Interviewer: A lysine supplies the only charged side chain in this site on ribose-5-phosphate isomerase from Enterobacteriaceae. Our starting binder is a 93-residue helical minibinder.

The target sequence: MTQDELKKAVGWAALQYVQPGTIVGVGTGSTAAHFIDALGTMKGQIEGAVSSSDASTEKLKSLGIHVFDLNEVDSLGIYVMAQMKSTATCK

The starting binder: DEELFELLANLVMLSEDDKVSDEELFEAAEEFFGEAGKKFGSSEEFREIAKEILSEMREIVESKDPTESSREQFRLYFFMFLFFFLDFLDENQ

The two are predicted to dock like this:
Amino acid sequence: MTQDELKKAVGWAALQYVQPGTIVGVGTGSTAAHFIDALGTMKGQIEGAVSSSDASTEKLKSLGIHVFDLNEVDSLGIYVMAQMKSTATCK
Amino acid sequence: DEELFELLANLVMLSEDDKVSDEELFEAAEEFFGEAGKKFGSSEEFREIAKEILSEMREIVESKDPTESSREQFRLYFFMFLFFFLDFLDENQ
């Protein structure tokens, strides 16, 4: 299995941890990009997302997913990070 | 490094297998981190993230009150590490 195949598998598998009706946190990186693609299939089932990068924000918006300001959100259903320099566990 | 990728692929498969206990998954994760530490132990970024993830996983496994929510949380922390490590490998190969 190649790195890219594993990144896709992990990104799409993370979708199973997304709870309907929640706000999803999305980090950066190519694995997160695959996860955002997967989120597009659930966009009507989630409230939206928060993002730590401009690239992820643009990708989320291009799929029609509403992007909240991180300061507006009290809790997240899941937070997906490619880079964990400052980790906050949501829920 | 094909050995490390094989261990990682095995961990992904174990994390998706409902029959694997949290203890079994943690043991496999420790084996993976041990092998990865041989190659990346000099990286401060790797050490800090690995330490944080293993600490969270250990706390869940050592809890005297394991629940279905605890098992989901354990798998979530492991899955978040996978996101980090896959991109980390890209930048350090």

What surrounds that lysine?

Designer: Target Lys7 shares a helix with Leu6, Val10, Ala14 and Tyr17. The site also takes in Thr28 to Ala32 and a loop running from Ile78 to Met84. Every structure and outcome here is computed, with no experiment to confirm it. The starting design, our running best for now, has no reliably predicted placement on the target.

Interviewer: If a variant with Phe83Ala and Leu86Val were built, would it beat the running best?

Designer: Probably not; they are predicted to be about even. Both changes shrink hydrophobic side chains on the binder's fourth helix, and its placement remains uncertain. Neither is kept.

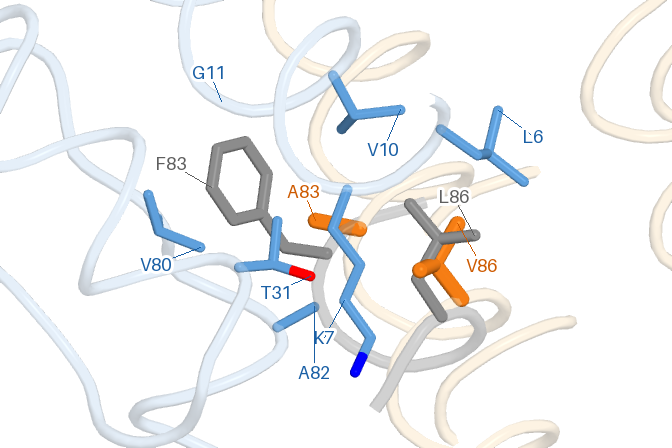
Phe83Ala and Leu86Val near target Leu6, Val10 and Thr31, with old side chains gray, new ones orange and target residues blue. Each close-up shows one of several predicted models, with close polar atoms joined by dashes; the discussion ignores those that don't recur across predictions.

Interviewer: Are Glu16Ala and Leu86Glu tolerated without loss of affinity?

Designer: No, predicted affinity drops. The first helix loses a charge and the fourth gains one in place of a leucine. Neither design settles on the target, so contacts cannot explain the drop.

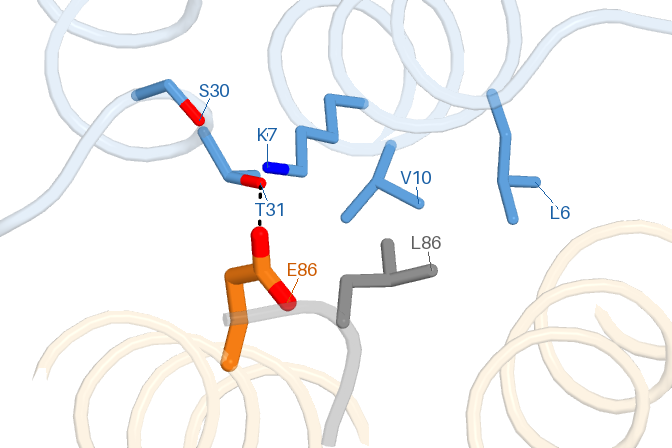
Leu86Glu near target Leu6, Lys7 and Val10.

Interviewer: Would you expect Phe83Ala alone to help the binder engage?

Designer: Yes, it should help, and it becomes the running best. The binder now has a defined position, with its Ala83 against target Thr31. I infer that the phenyl ring is too bulky to let the helix lie close. The same change brings no gain alongside Leu86Val, which suggests that binder position 86 needs leucine's longer reach.

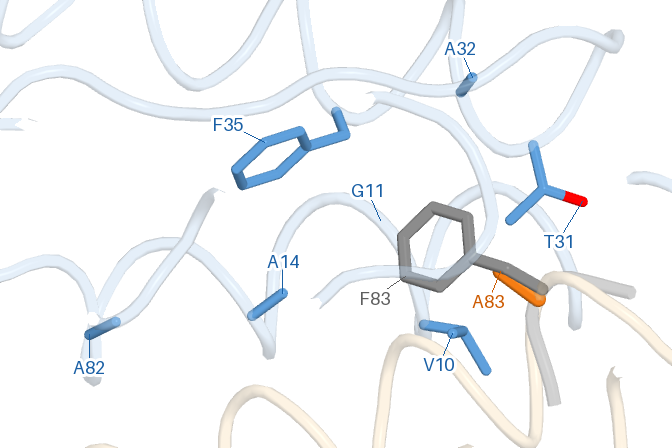
Phe83Ala among target Val10, Ala14 and Thr31.

Interviewer: Does the Phe5Trp variant lose affinity?

Designer: No, predicted affinity is roughly preserved. On the binder's first helix, Phe5 rests against target Thr2, Gln3 and Leu6. The larger tryptophan keeps only Gln3, and the binder shifts. Extra ring area seems to buy nothing here, so the running best stands.

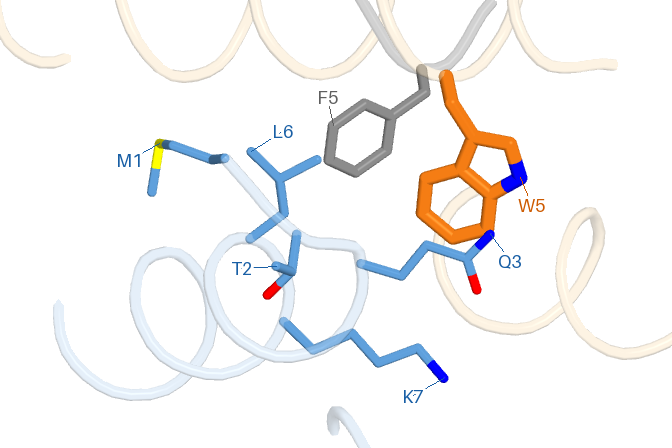
Phe5Trp beside target Thr2, Gln3 and Leu6.

Interviewer: Is Leu76Arg expected to enhance or reduce affinity?

Designer: It is expected to reduce it sharply. Leu76, on the binder's fourth helix, lies against target Tyr17, and with arginine the binder has no dependable placement. A charged group probably suits this nonpolar contact poorly.

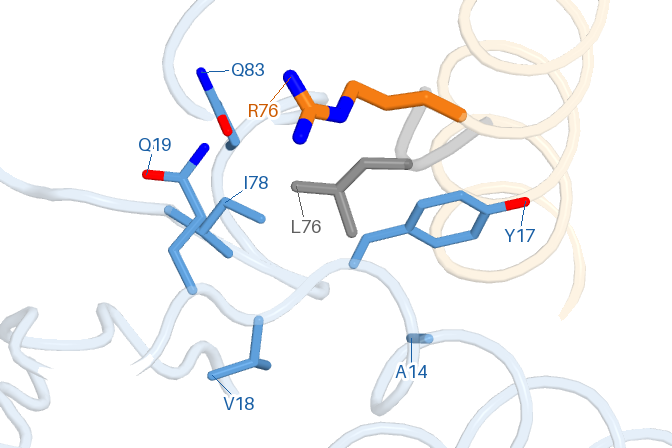
Leu76Arg near target Tyr17 and Ile78.

Interviewer: Would an Arg75Ala variant outdo the running best?

Designer: Probably not; it is predicted to fall far short. Binder Arg75 also leans on target Tyr17, and with alanine the placement becomes uncertain. Arginine's long side chain can cover an aromatic ring that a methyl group probably cannot reach.

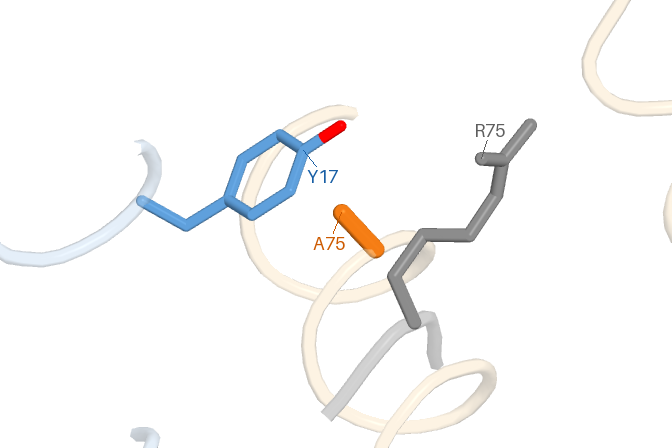
Arg75Ala beside target Tyr17.

Interviewer: Is Asp90Leu tolerated?

Designer: No, the predicted loss of affinity is large. Near the end of the fourth helix, binder Asp90 sits against target Lys7 and forms a salt bridge with it. Leucine is similar in size but cannot pair with a charge, which may be why no clear binding position survives.

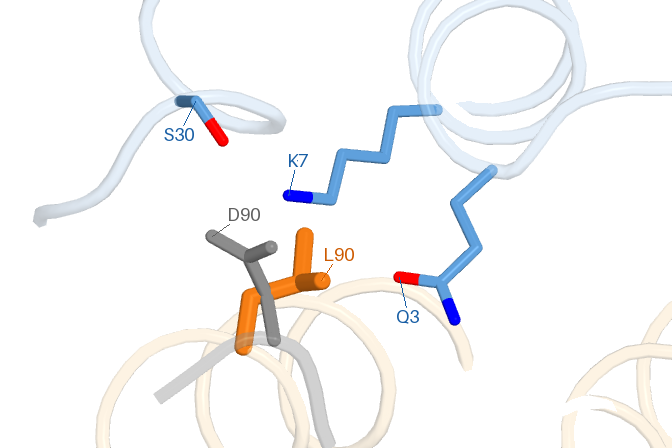
Asp90Leu near target Gln3, Lys7 and Ser30, with the variant laid onto the earlier design's pose.

Interviewer: Should Phe5Trp together with Glu6Asp help engagement?

Designer: No, predicted engagement seems unaffected. Binder Trp5 meets target Gln3 and Leu6 but gives up Thr2, while binder position 6 makes no lasting contact with either acid. The binder shifts, and its Asp87 stops nestling against target Thr31. The pair is set aside.

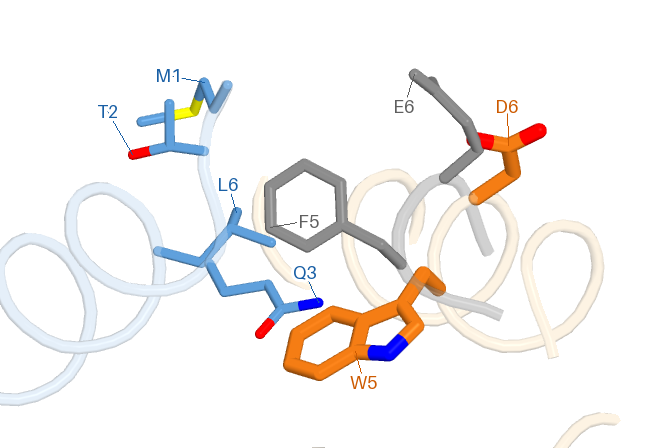
Phe5Trp and Glu6Asp near target Thr2, Gln3 and Leu6.

Interviewer: Does a variant with Ile49Ser and Ile53Ser lose affinity?

Designer: No, it holds about level in the prediction. These positions on the binder's third helix have no consistent target contact before or after. Elsewhere, binder Asp87 gains a hydrogen bond to the backbone of target Ala32, while binder Ala9 and Asp90 lose close packing with Leu6 and Lys7 respectively. The isoleucines stay.

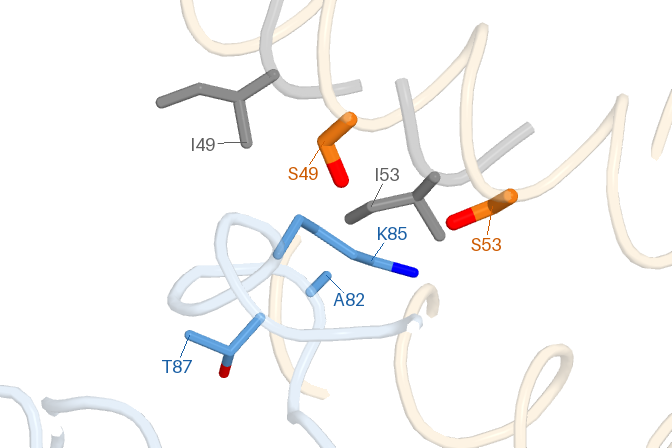
Ile49Ser and Ile53Ser with target Ala82, Lys85 and Thr87.

Interviewer: Is Phe5Trp with Phe79Ile expected to enhance or reduce affinity?

Designer: It is expected to enhance it, and both changes enter the running best. Binder Phe79, on the fourth helix, spans target Val10, Ala13, Ala14 and Tyr17, whereas isoleucine meets only Ala14. Trp5 touches Gln3 and Leu6. The binder moves, bringing its Val12 onto target Val10 and its Glu72 onto Tyr17, while its Ala83 leaves Thr31.

Phe5Trp alone is neutral, so I suspect the smaller residue at 79 lets the helices seat better, though the changes may act together.

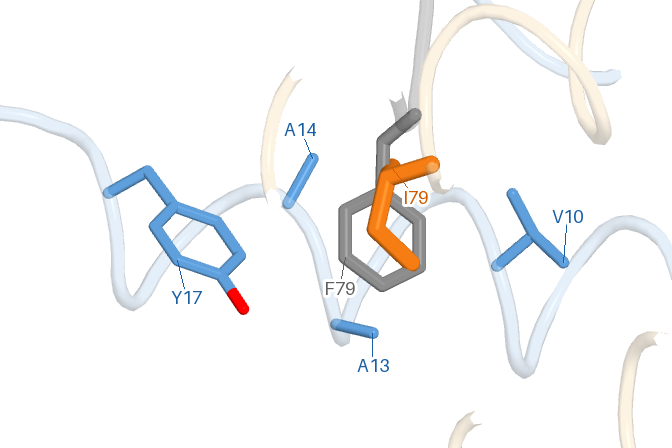
Phe79Ile facing target Val10, Ala13, Ala14 and Tyr17.

Interviewer: Built with Glu62Ala and Leu76Met, would the binder beat the running best?

Designer: Most likely, yes, by the prediction, and both are carried forward. Binder position 62, on the third helix, stays clear of the target. Met76 keeps leucine's contact with target Tyr17 and also reaches Ile78. Binder Ile79 picks up Tyr17, and Asp87 now hydrogen-bonds to target Ser30 through its backbone. Methionine's flexible, nonpolar reach is a plausible cause, but neither change is tested alone.

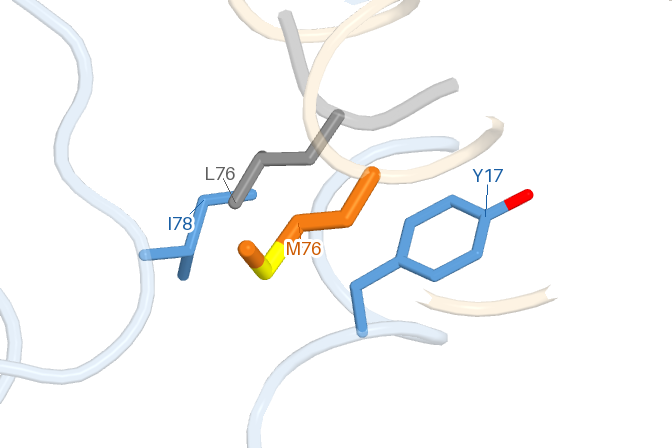
Leu76Met beside target Tyr17 and Ile78.

Interviewer: Are Phe88Ile and Asp90Asn tolerated?

Designer: No, much of the predicted affinity is lost. Binder position 88 only grazes target Ala82 with either residue. Asn90 still lies against target Lys7 and hydrogen-bonds to it, but the salt bridge is gone. Taken with Asp90Leu, this suggests that the negative charge matters, although Phe88Ile may share the blame.

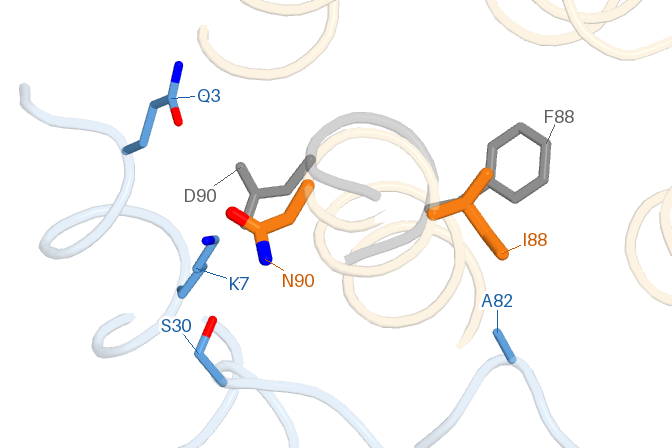
Asp90Asn and Phe88Ile with target Lys7, Ser30 and Ala82.

Interviewer: Would you expect Glu72Met to help engagement?

Designer: Yes, it should, and this is the new running best. Both residues lie against target Tyr17 from the binder's fourth helix, but methionine offers the ring an uncharged, hydrophobic partner, which probably suits it better. Further along, binder Tyr77 gains contact with target Cys90, and binder Glu91 hydrogen-bonds to Thr28.

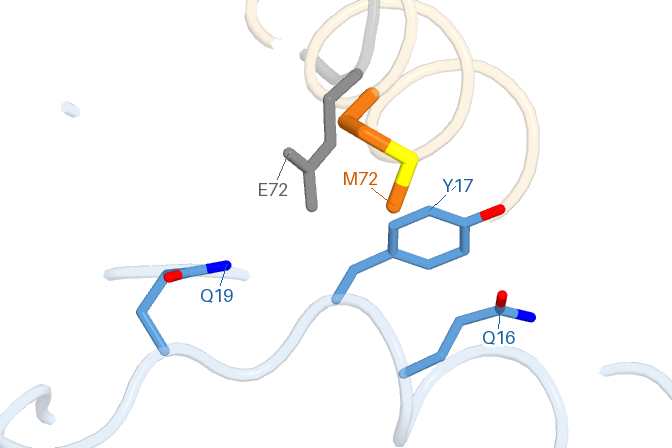
Glu72Met near target Gln16, Tyr17 and Gln19.

Interviewer: Does the variant with Glu45Ser and Ile49Trp lose affinity?

Designer: Yes, heavily, in the prediction. In the running best, the third helix meets the target loop: binder Glu45 touches Gln83, and Ile49 brushes Tyr79, Met81, Ala82 and Met84. Neither replacement holds a contact. Binder Tyr77 also loses target Cys90, and Ala83 loses its current partner, Val80. Serine may be too short or tryptophan too bulky; I cannot separate the two.

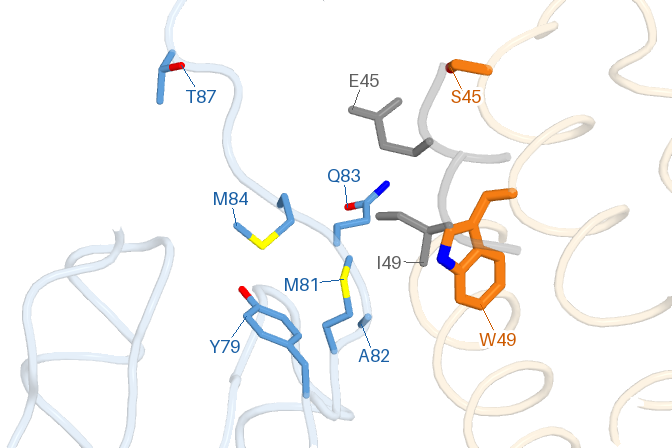
Ile49Trp and Glu45Ser beside target Tyr79, Met81, Ala82, Gln83 and Met84.

Interviewer: Should Met76Phe with Asp87Leu enhance or reduce affinity?

Designer: It is expected to reduce it greatly, and the binder's placement becomes unreliable. Binder Asp87 forms a salt bridge with target Lys7, lies against Gly29 and Thr31, and hydrogen-bonds to the backbone of Ser30, Thr31 and Ala32 and to Thr31's side chain. Leucine's side chain can make none of those polar bonds. A rigid phenylalanine may also fit Tyr17 and Ile78 less well than Met76, so either change could contribute.

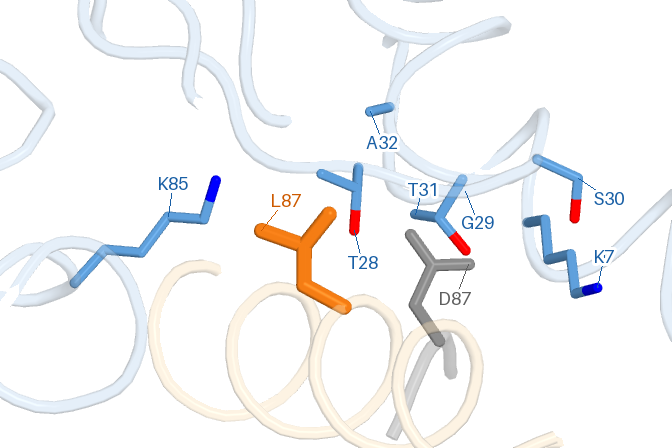
Asp87Leu among target Lys7, Gly29, Ser30, Thr31 and Ala32.

Interviewer: Would a Met80Asn variant beat the running best?

Designer: Probably not; it is predicted to fall short. Met80, on the binder's fourth helix, rests on target Ile78 and Tyr79. Asparagine instead hydrogen-bonds to the backbone of Tyr79 and Met81. Binder Trp5 and Asp87 gain contacts with target Leu6 and Ser30, but binder Glu45, Ala83 and Phe84 lose theirs with the loop. The new bonds apparently do not repay the lost hydrophobic contact.

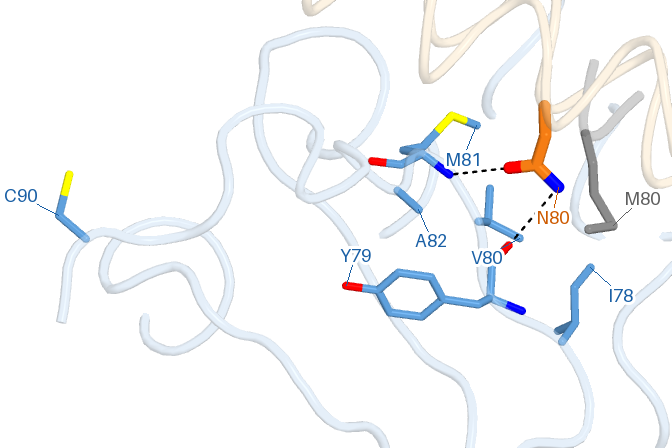
Met80Asn beside target Ile78, Tyr79 and Met81.

Interviewer: Is Glu16Gln tolerated without loss of affinity?

Designer: No, modelled affinity falls. This position on the binder's first helix only skims target Ala9 with either residue, so local contacts do not explain it. The binder shifts, and its Glu45, Tyr77 and Met80 come away from target Gln83, Cys90 and Ile78 respectively. The charge may influence placement indirectly.

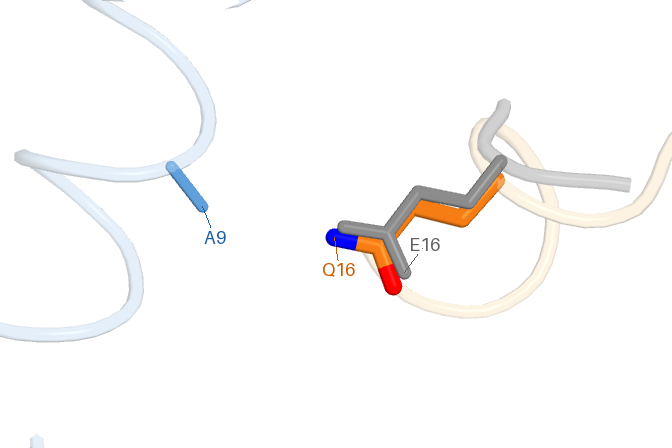
Glu16Gln near target Ala9.

Interviewer: Would you expect Ile49Phe and Ile79Phe to help engagement?

Designer: No, they should hinder it severely. Binder Phe49 loses isoleucine's light touch on the target loop. Phe79 adds target Val10 and Ala13 to Ala14 and Tyr17, and binder Ala83 returns to Thr31. But the binder shifts, and its Glu45, Met76 and Tyr77 lose target Gln83, Ile78 and Cys90. Either ring could be responsible, though the result fits the idea that bulk at 79 draws the binder off the loop.

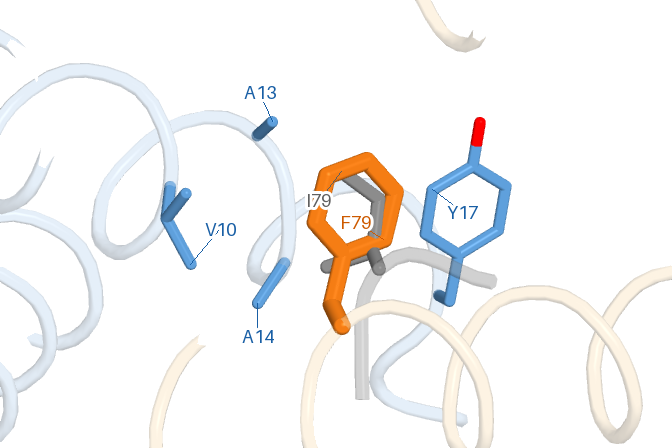
Ile79Phe facing target Val10, Ala13, Ala14 and Tyr17.

Interviewer: Does a variant with Glu16Lys and Met80Ser lose affinity?

Designer: Yes, a large loss is predicted. Binder Lys16 no longer reaches target Ala9. Ser80 trades methionine's contact with target Ile78 and Tyr79 for a hydrogen bond to the Met81 backbone. The binder moves, and its Glu45, Tyr77 and Ala83 lose their partners. Each position also suffers when changed alone to another residue, so both may contribute.

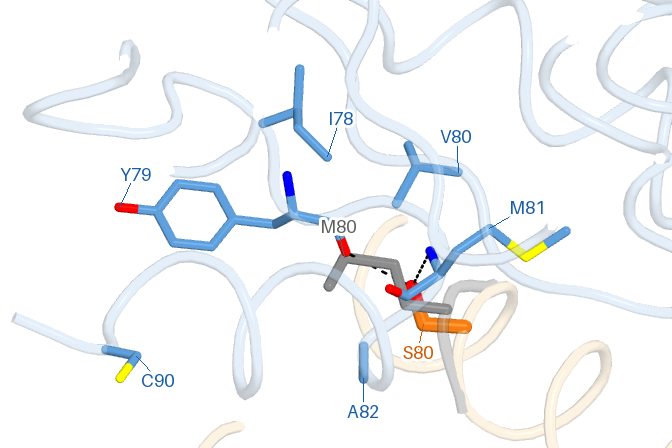
Met80Ser beside target Ile78, Tyr79 and Met81.

Interviewer: Which design comes out best overall?

Designer: The one carrying Phe5Trp, Glu62Ala, Glu72Met, Leu76Met, Phe79Ile and Phe83Ala. It is predicted to bind far better than the start, with a confidently modelled interface.

Its sequence: DEELWELLANLVMLSEDDKVSDEELFEAAEEFFGEAGKKFGSSEEFREIAKEILSEMREIVASKDPTESSRMQFRMYFIMFLAFFLDFLDENQ

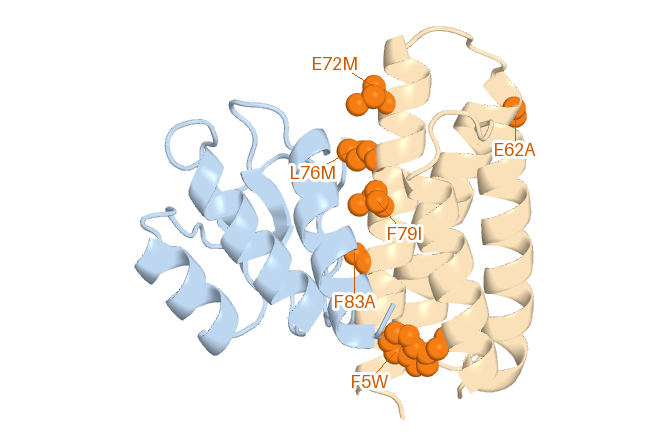
The final complex, with the target pale blue, the binder pale orange and side chains that differ from the start as orange spheres.

Interviewer: So what does this target want from a binder?

Designer: The predictions favor a helix, here the fourth, with a nonpolar patch at one end and acids at the other. Around target Tyr17 and Ile78, they favor methionines at binder positions 72 and 76 and the long Arg75. Binder Met80 covers target Ile78 and Tyr79, and Leu86 covers Leu6, Lys7 and Val10. Between these, alanine suits binder position 83, and isoleucine probably suits 79 better than phenylalanine. Binder Asp87 and Asp90 pair with target Lys7, with Asp87 also bonding to the backbone from Ser30 to Ala32.

The predictions disfavor neutralizing those aspartates, shortening Arg75, putting arginine at 76 or small polar residues at 80, and replacing Glu16. Large rings at binder position 49 also look risky, though they appear only in paired changes.